A nanobody against a Luteibacter DUF2845 protein

The starting design is a nanobody that lies across a helix, strands and loops of its target, the DUF2845 domain-containing protein from Luteibacter.

Target: MKTLRFAAFALAAMFAGHASAASTVRFGQQVLSVGDTEGKVYQVAGQPTRTRPIESDHGGYQGDRLDYDTGAKTVQVFVRDGRVTRIEEINN

Starting nanobody: QVQLVESGGGLVQAGGSLRLSCAASGFTSGIYRMWWYRQAPGKEREWVAAINFRRGRVWYADSVKGRFTISRDNAKNTVYLQMNSLKPEDTAVYYCNVQVQDSSGETLNYWGQGTQVTVSA

Here is the predicted structure of the unmutated complex.
Amino acid sequence: MKTLRFAAFALAAMFAGHASAASTVRFGQQVLSVGDTEGKVYQVAGQPTRTRPIESDHGGYQGDRLDYDTGAKTVQVFVRDGRVTRIEEINN
Amino acid sequence: QVQLVESGGGLVQAGGSLRLSCAASGFTSGIYRMWWYRQAPGKEREWVAAINFRRGRVWYADSVKGRFTISRDNAKNTVYLQMNSLKPEDTAVYYCNVQVQDSSGETLNYWGQGTQVTVSA
């Protein structure tokens, strides 16, 4: 009797739909970091795909979220007072 | 309906100056930001300068720092780009983009038609 071998394929865990906080993100050959100026965001990443003002109960306007659709990911760059405060990456 | 009109482009010799205007009309709520972009033939559009209306902050691309100055006239809803010490490399169509907030709190961006700047050697 011949024994059949089944190849077991490991299912790759995929991180879909999760936002990941980062201290840096790369656009091409350049890097944005938390603390960078808003001008550097435009220089490195270009025109945002979308921009959203951030509002809070305590002080109203708290800065903006700049969205960059890069294909497989959306990079969200949060800016306040002219500086990057947070970077998040979301798998599309 | 928001409309944007760029003006002030033209032909100038290297070392010269031009002042571009971007006049916005038809907006109903606050303008958040304006950007200047430029595109030379056969090249990708590149960012030039930005102004944040809420804080009055301004930013410049490295290639234009010290030569270009962005300013605004709130009474006229107009943004200016003063371009000094112009170089042939500054030759491009210059576009403004205006970010405004709609009634839902989302932002919308509007592009102008562009104005040609030509800097001869």
């Amino acid at each position: 009797m011949k024994t059949l071998r089944f190849a077991a394929f490991a299912l790759a865990a995929m991180f879909a739909g999760h936002a990941s906080a980062a201290s840096t993100v790369r656009f091409g050959q350049q890097v944005l970091s938390v603390g960078d100026t808003e001008g550097k965001v435009y220089q490195v990443a270009g025109q945002p795909t979308r921009t959203r003002p951030i509002e809070s109960d305590h002080g109203g306007y708290q800065g903006d979220r700049l969205d960059y659709d890069t294909g497989a990911k959306t990079v969200q760059v949060f800016v306040r007072d002219g500086r990057v405060t947070r970077i998040e990456e979301i798998n599309n | 309906q928001v409309q944007l009109v760029e003006s002030g482009g033209g032909l100038v010799q290297a070392g010269g100056s031009l002042r571009l205007s971007c006049a916005a009309s038809g907006f109903t709520s606050g303008i958040y930001r304006m950007w200047w972009y430029r595109q030379a033939p056969g090249k990708e559009r590149e960012w030039v300068a930005a102004i944040n209306f809420r804080r009055g902050r301004v930013w410049y691309a490295d290639s234009v720092k010290g030569r270009f100055t962005i300013s605004r006239d709130n009474a006229k809803n107009t943004v200016y780009l003063q371009m000094n010490s112009l170089k042939p490399e500054d030759t491009a169509v210059y576009y403004c983009n205006v970010q405004v907030q709609d009634s839902s709190g989302e932002t919308l961006n509007y592009w102008g038609q562009g104005t040609q700047v030509t800097v001869s050697a």

Numbering runs sequentially along each chain, without an antibody scheme. All structures and binding outcomes here are computed predictions, not measurements.

The binder's Trp35, Trp47, Ala50 and Trp59 cover the target's helix, while its Arg33 forms salt bridges with target Glu38 and Asp64 and hydrogen-bonds to Tyr42. Binder Tyr37 and Trp111 meet target Gln47. CDR2 reaches the target's Tyr61 and Asp81, and CDR3 runs along its Thr51 to Pro53. Each trial mutates the incumbent, the best design so far.

1. Where does W35L, in CDR1, land relative to the incumbent? Far below it in predicted binding. The binder's Trp35 rests against Tyr42 on the target's helix, and with leucine there is no reliable model of the complex. The smaller side chain probably cannot replace the broad indole ring.

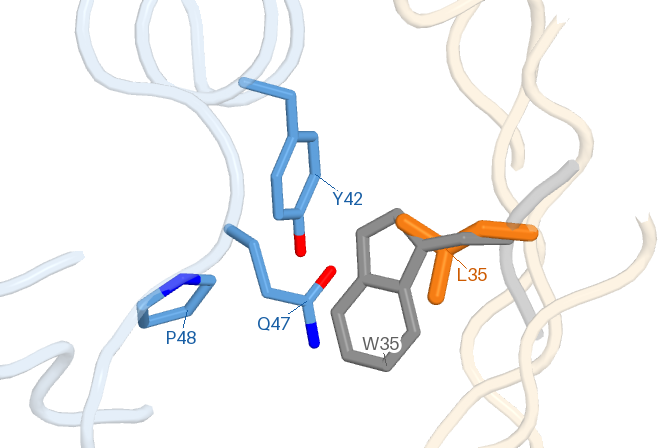
W35L near target Tyr42, Gln47 and Pro48, with the old side chain gray, the new one orange and target residues blue. The close-ups each come from a single predicted structure, whose polar contacts are dashed; a bond that most other predictions lack is treated as absent in the text.

2. How does W35N rate as a modification? Very harmful to predicted binding. A small polar amide replaces the ring that lay against target Tyr42, and the binder again finds no convincing placement.

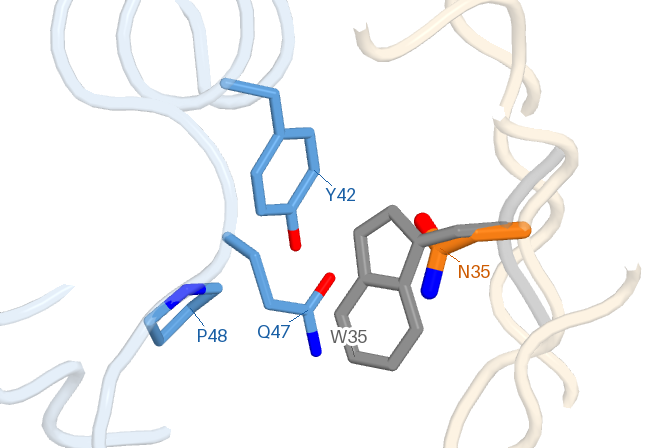
W35N, laid onto the earlier design's pose, near target Tyr42, Gln47 and Pro48.

3. How would R54P, in CDR2, change the interaction? It likely wouldn't change the predicted strength. The binder's Arg54 leans on target Tyr61, whereas proline keeps no consistent contact. A few other contacts also go, including binder Ala50 against target Tyr42, yet these losses appear tolerable. Arg54 stays.

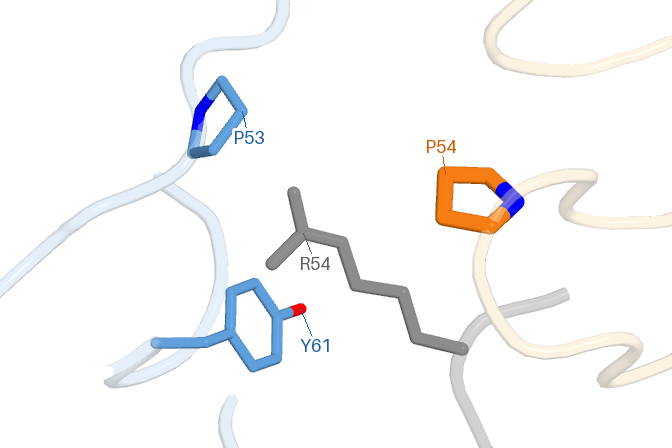
R54P near target Pro53 and Tyr61.

4. Is W35T predicted to bind less well than the incumbent? Yes, much less well. Threonine is too short to reproduce tryptophan's coverage of target Tyr42, which may be why no dependable binding arrangement emerges.

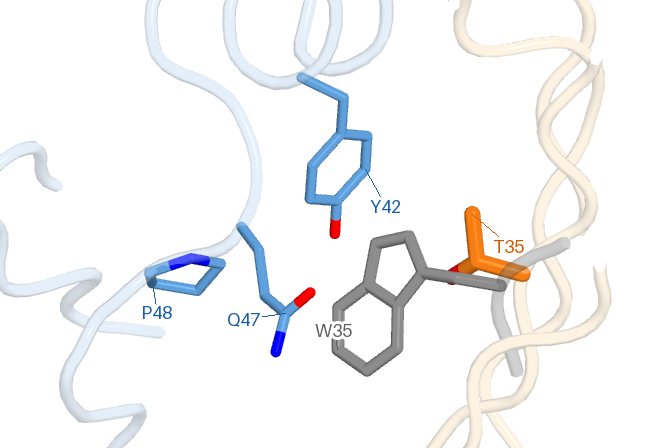
W35T near target Tyr42, Gln47 and Pro48.

5. Hypothetically, would W35V make binding worse or better? Far worse, by prediction. Valine is hydrophobic, but it too leaves the binder's position uncertain. With polar and nonpolar replacements faring alike, the size and flat shape of the ring against target Tyr42 seem to be what matter.

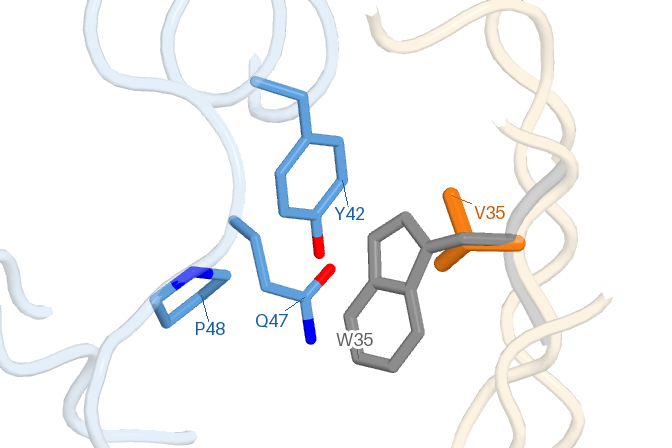
W35V, laid onto the earlier design's pose, near target Tyr42, Gln47 and Pro48.

6. Where does R57N, in CDR2, place against the incumbent? On par in predicted binding. The binder's Arg57 touches Asp81 in a target loop, without a salt bridge. Asparagine makes no lasting contact, and binder Arg54 also leaves target Tyr61. Arg57 apparently contributes little, though it stays for now.

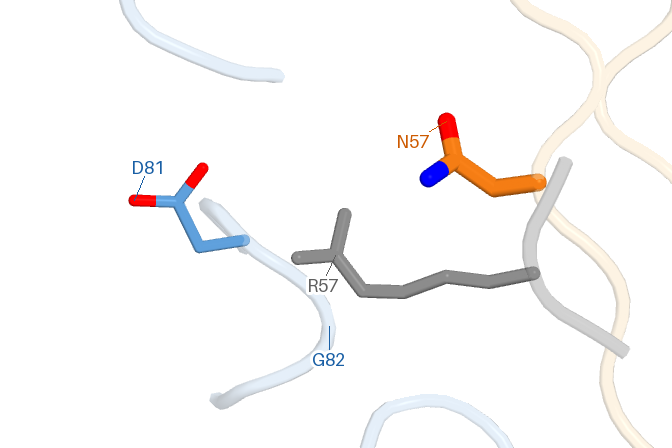
R57N near target Asp81 and Gly82.

7. How does R57L rate for binding? Highly beneficial, the prediction says. Leucine sits against target Asp81 just as arginine did, so the contacts alone don't explain the gain. A compact nonpolar side chain may suit this spot better than either polar one. R57L joins the incumbent.

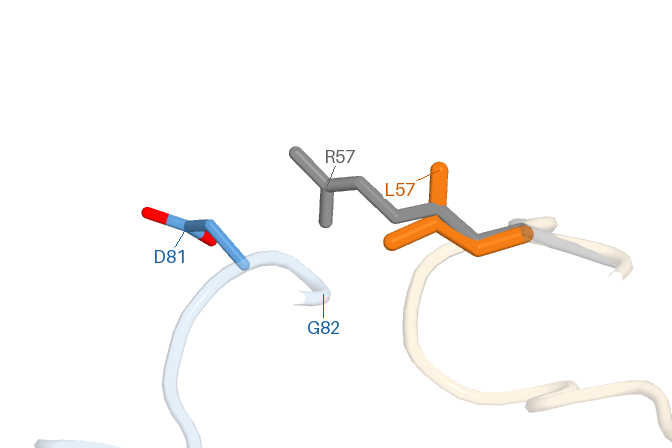
R57L near target Asp81 and Gly82.

8. What would A50V, in CDR2, do to the interaction? It is expected to weaken it greatly. Valine still touches target Tyr42, as alanine did, and CDR3 gains bonds to target Gln47 and Pro48. However, the binder's Tyr37, Trp47 and Asp62 lose contacts with target Gln47, Gly39 and Gln43, respectively. The extra bulk probably pushes the framework out of place.

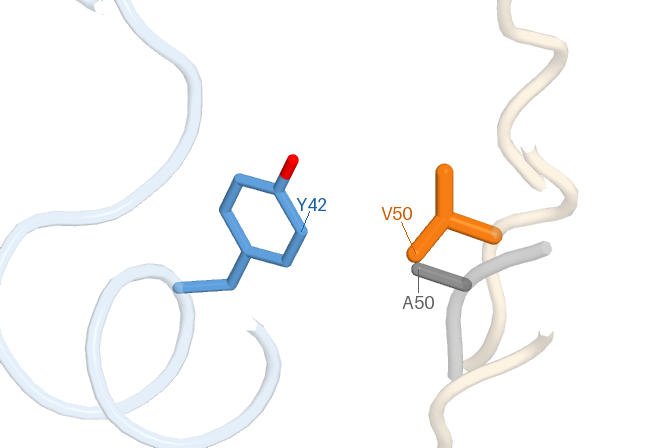
A50V beside target Tyr42.

9. Does N97D, at the base of CDR3, bind less well than the incumbent? Yes, according to the prediction. The binder's Asn97 only grazes target Gln47, while aspartate presses against it and forms a hydrogen bond. Meanwhile binder Tyr32 leaves target Pro53, and binder Trp59 leaves target Gly82. Placing a charge in the interface may cost more than the new bond returns.

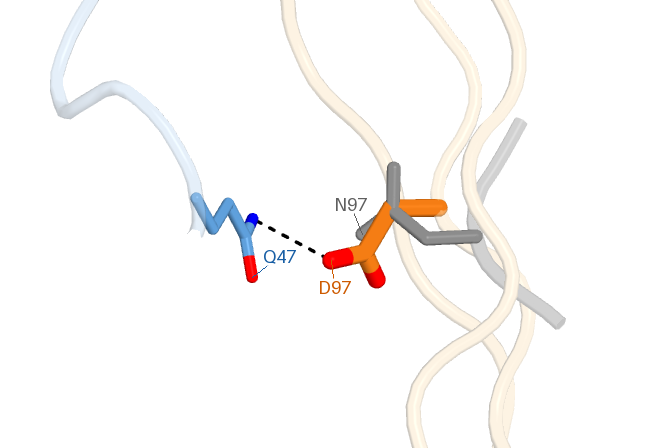
N97D beside target Gln47.

10. Would R33H, in CDR1, make binding worse or better? Much worse, as modelled. Histidine hydrogen-bonds to target Asp64 but gives up arginine's salt bridges to Glu38 and Asp64 and its bond to Tyr42. The binder shifts, making some new contacts while its Leu57 and Trp59 leave target Asp81 and Gly82. A rigid ring may fit this site poorly.

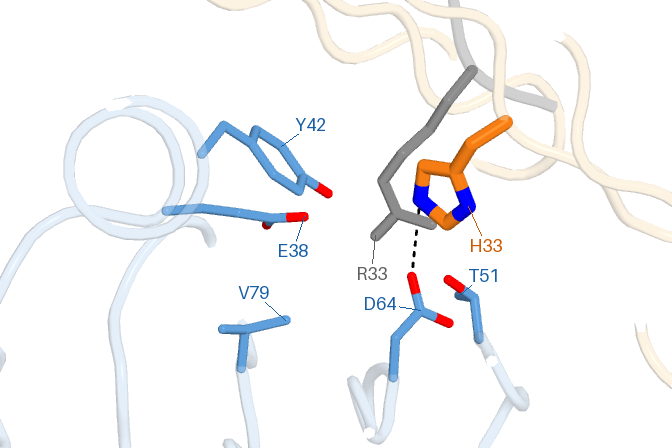
R33H among target Glu38, Tyr42, Thr51, Asp64 and Val79.

11. Where does N97T land relative to the incumbent? About level in predicted binding. Threonine turns asparagine's faint contact with target Gln47 into a hydrogen bond without adding charge. CDR3 gains bonds to the target's backbone, but binder Tyr37 loses a bond to Gln47 and binder Tyr32 leaves target Pro53. The changes seem to cancel, and Asn97 stays.

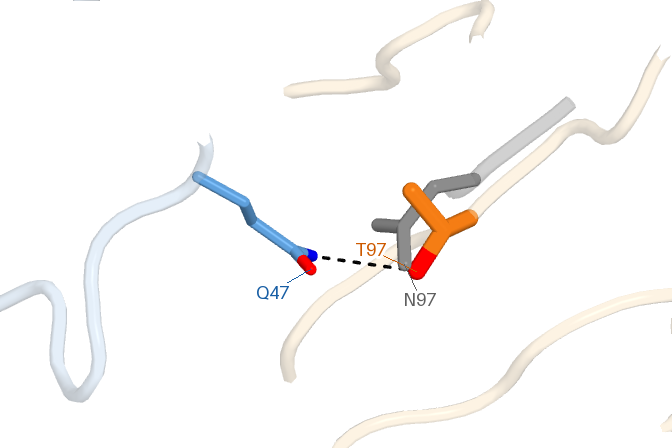
N97T beside target Gln47.

12. How does R55I, in CDR2, rate as a modification? Beneficial to predicted binding. The binder's Arg55 lies against target Tyr61 and forms a salt bridge with Asp81. Isoleucine drops both and rests on Asp81, a contact that binder Leu57 now loses, while binder Thr107 gains one with target Pro53. A compact shape may be worth more here than a charge pair. R55I is carried forward.

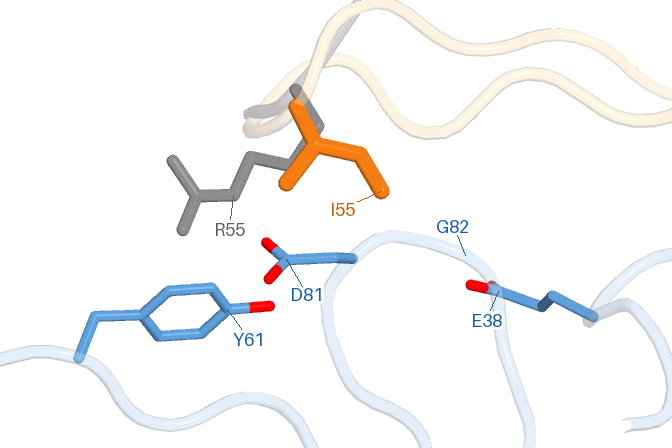
R55I near target Glu38, Tyr61, Asp81 and Gly82.

13. How would R33F change the interaction? It would weaken it sharply, by prediction. Phenylalanine touches target Thr51 but offers Glu38, Asp64 and Tyr42 none of arginine's polar bonds. Despite new contacts elsewhere, binder Ile55 leaves target Asp81, and CDR3 loses packing on target Thr51 and Pro53. As with histidine, the ring may disturb the fit.

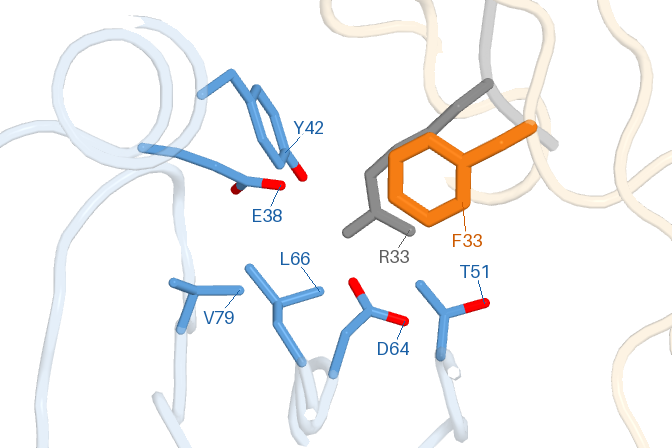
R33F among target Glu38, Tyr42, Thr51, Asp64, Leu66 and Val79.

14. Is I55M expected to bind less well than the incumbent? Yes, less well. Methionine keeps isoleucine's contact with target Asp81 and also reaches Tyr61, so lost contacts are not the explanation. Like arginine, it is long and flexible, and may cost more to hold in place.

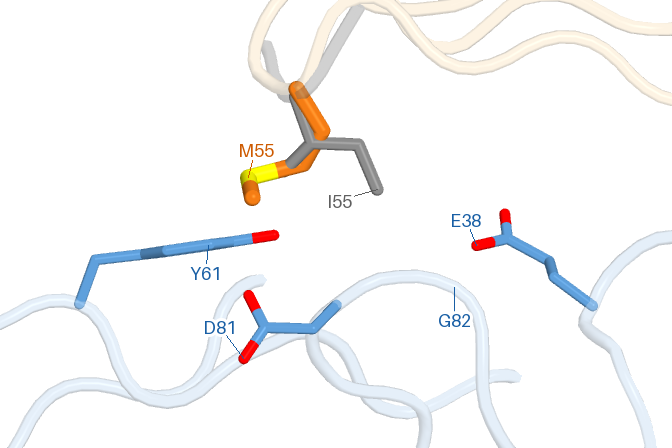
I55M near target Glu38, Tyr61, Asp81 and Gly82.

15. Would Q99E, in CDR3, make binding worse or better? Worse, the prediction says. Glutamate touches and hydrogen-bonds to target Thr51 just as glutamine does, and binder Thr107 adds a bond there. The contacts show no cause, but a negative charge may be unwelcome on a face that carries the target's Glu38 and Asp64.

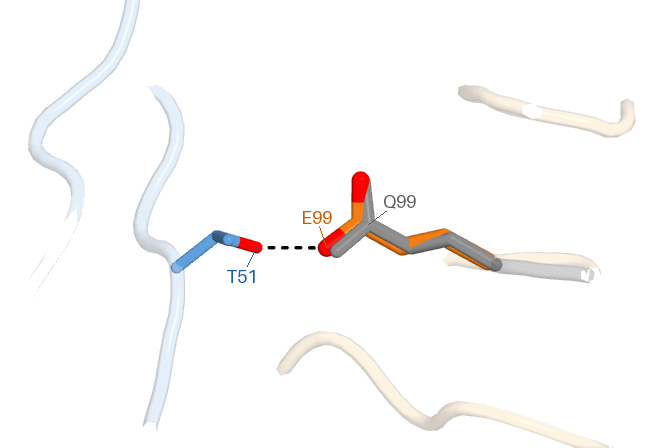
Q99E beside target Thr51.

16. Where does R33I stand against the incumbent? On par in predicted binding. Isoleucine only brushes arginine's partners, target Glu38, Tyr42 and Asp64, along with Thr51. Binder Trp35 and Tyr37 lose contacts with target Gln47, but binder Gln99 and Gln101 gain bonds to the target's backbone, which may compensate. The salt bridges thus look replaceable, and the trouble with histidine and phenylalanine may lie in their shape. Arg33 stays.

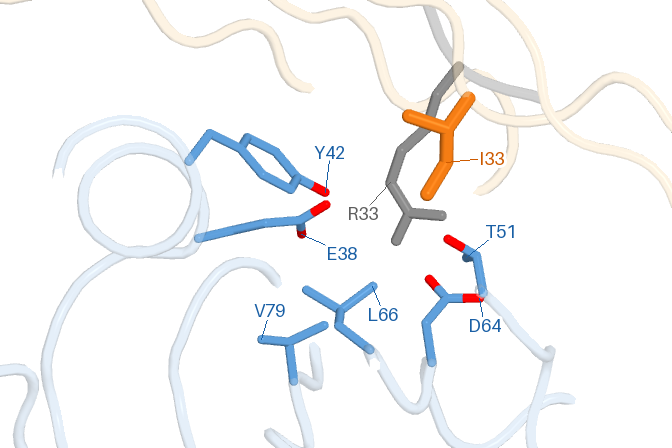
R33I among target Glu38, Tyr42, Thr51, Asp64, Leu66 and Val79.

17. How does I55L rate for binding? Harmful, as predicted. Leucine still rests on target Asp81. Despite small gains elsewhere, binder Tyr32 loses its bond to target Asp64, and binder Trp35 and Tyr37 lose contacts with target Gln47. Isoleucine alone among the residues tried here branches right next to the backbone, which may help set the loop's shape.

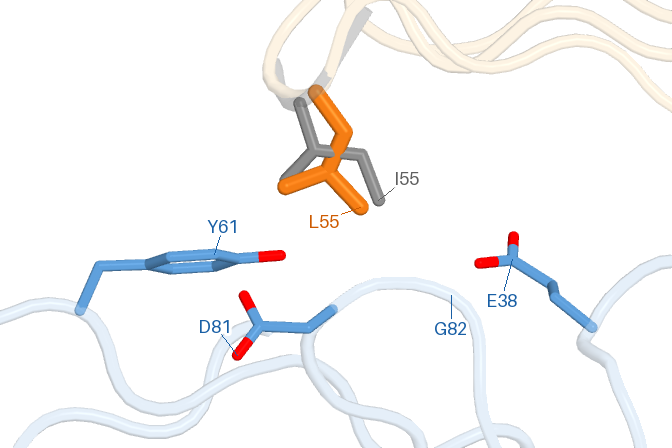
I55L near target Glu38, Tyr61, Asp81 and Gly82.

The best design carries R57L and R55I. Its interface is modelled with confidence, and it is predicted to bind far better than the start.

Final nanobody: QVQLVESGGGLVQAGGSLRLSCAASGFTSGIYRMWWYRQAPGKEREWVAAINFRIGLVWYADSVKGRFTISRDNAKNTVYLQMNSLKPEDTAVYYCNVQVQDSSGETLNYWGQGTQVTVSA

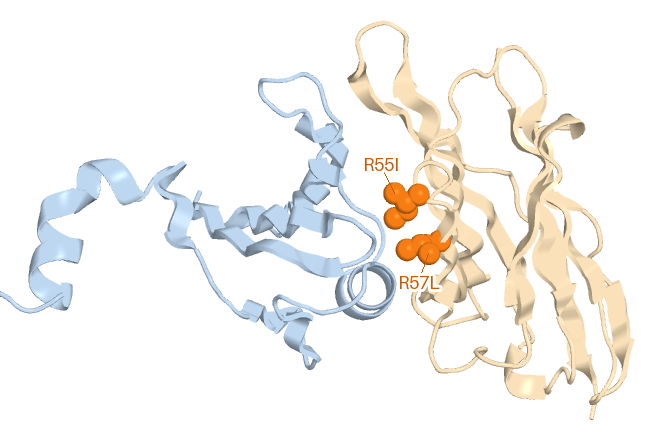
The final complex, with the target pale blue, the binder pale orange and the side chains that differ from the start as orange spheres.

What does this target want from a binder? The predictions favor a broad aromatic side chain at binder position 35 and a tiny one at 50, both against target Tyr42. Binder Trp47, Trp59, Tyr37 and Trp111, never mutated here, complete the modelled cover over the helix and Gln47. Near target Asp81, the predictions prefer isoleucine at binder position 55 and leucine at 57 to arginines, despite the acid nearby. Position 33 accepts arginine or isoleucine, 54 tolerates proline, and 97 and 99 do best with neutral polar side chains facing target Gln47 and Thr51. They disfavor shrinking Trp35, enlarging Ala50, rings at 33, methionine or leucine in place of Ile55, and acids at 97 or 99.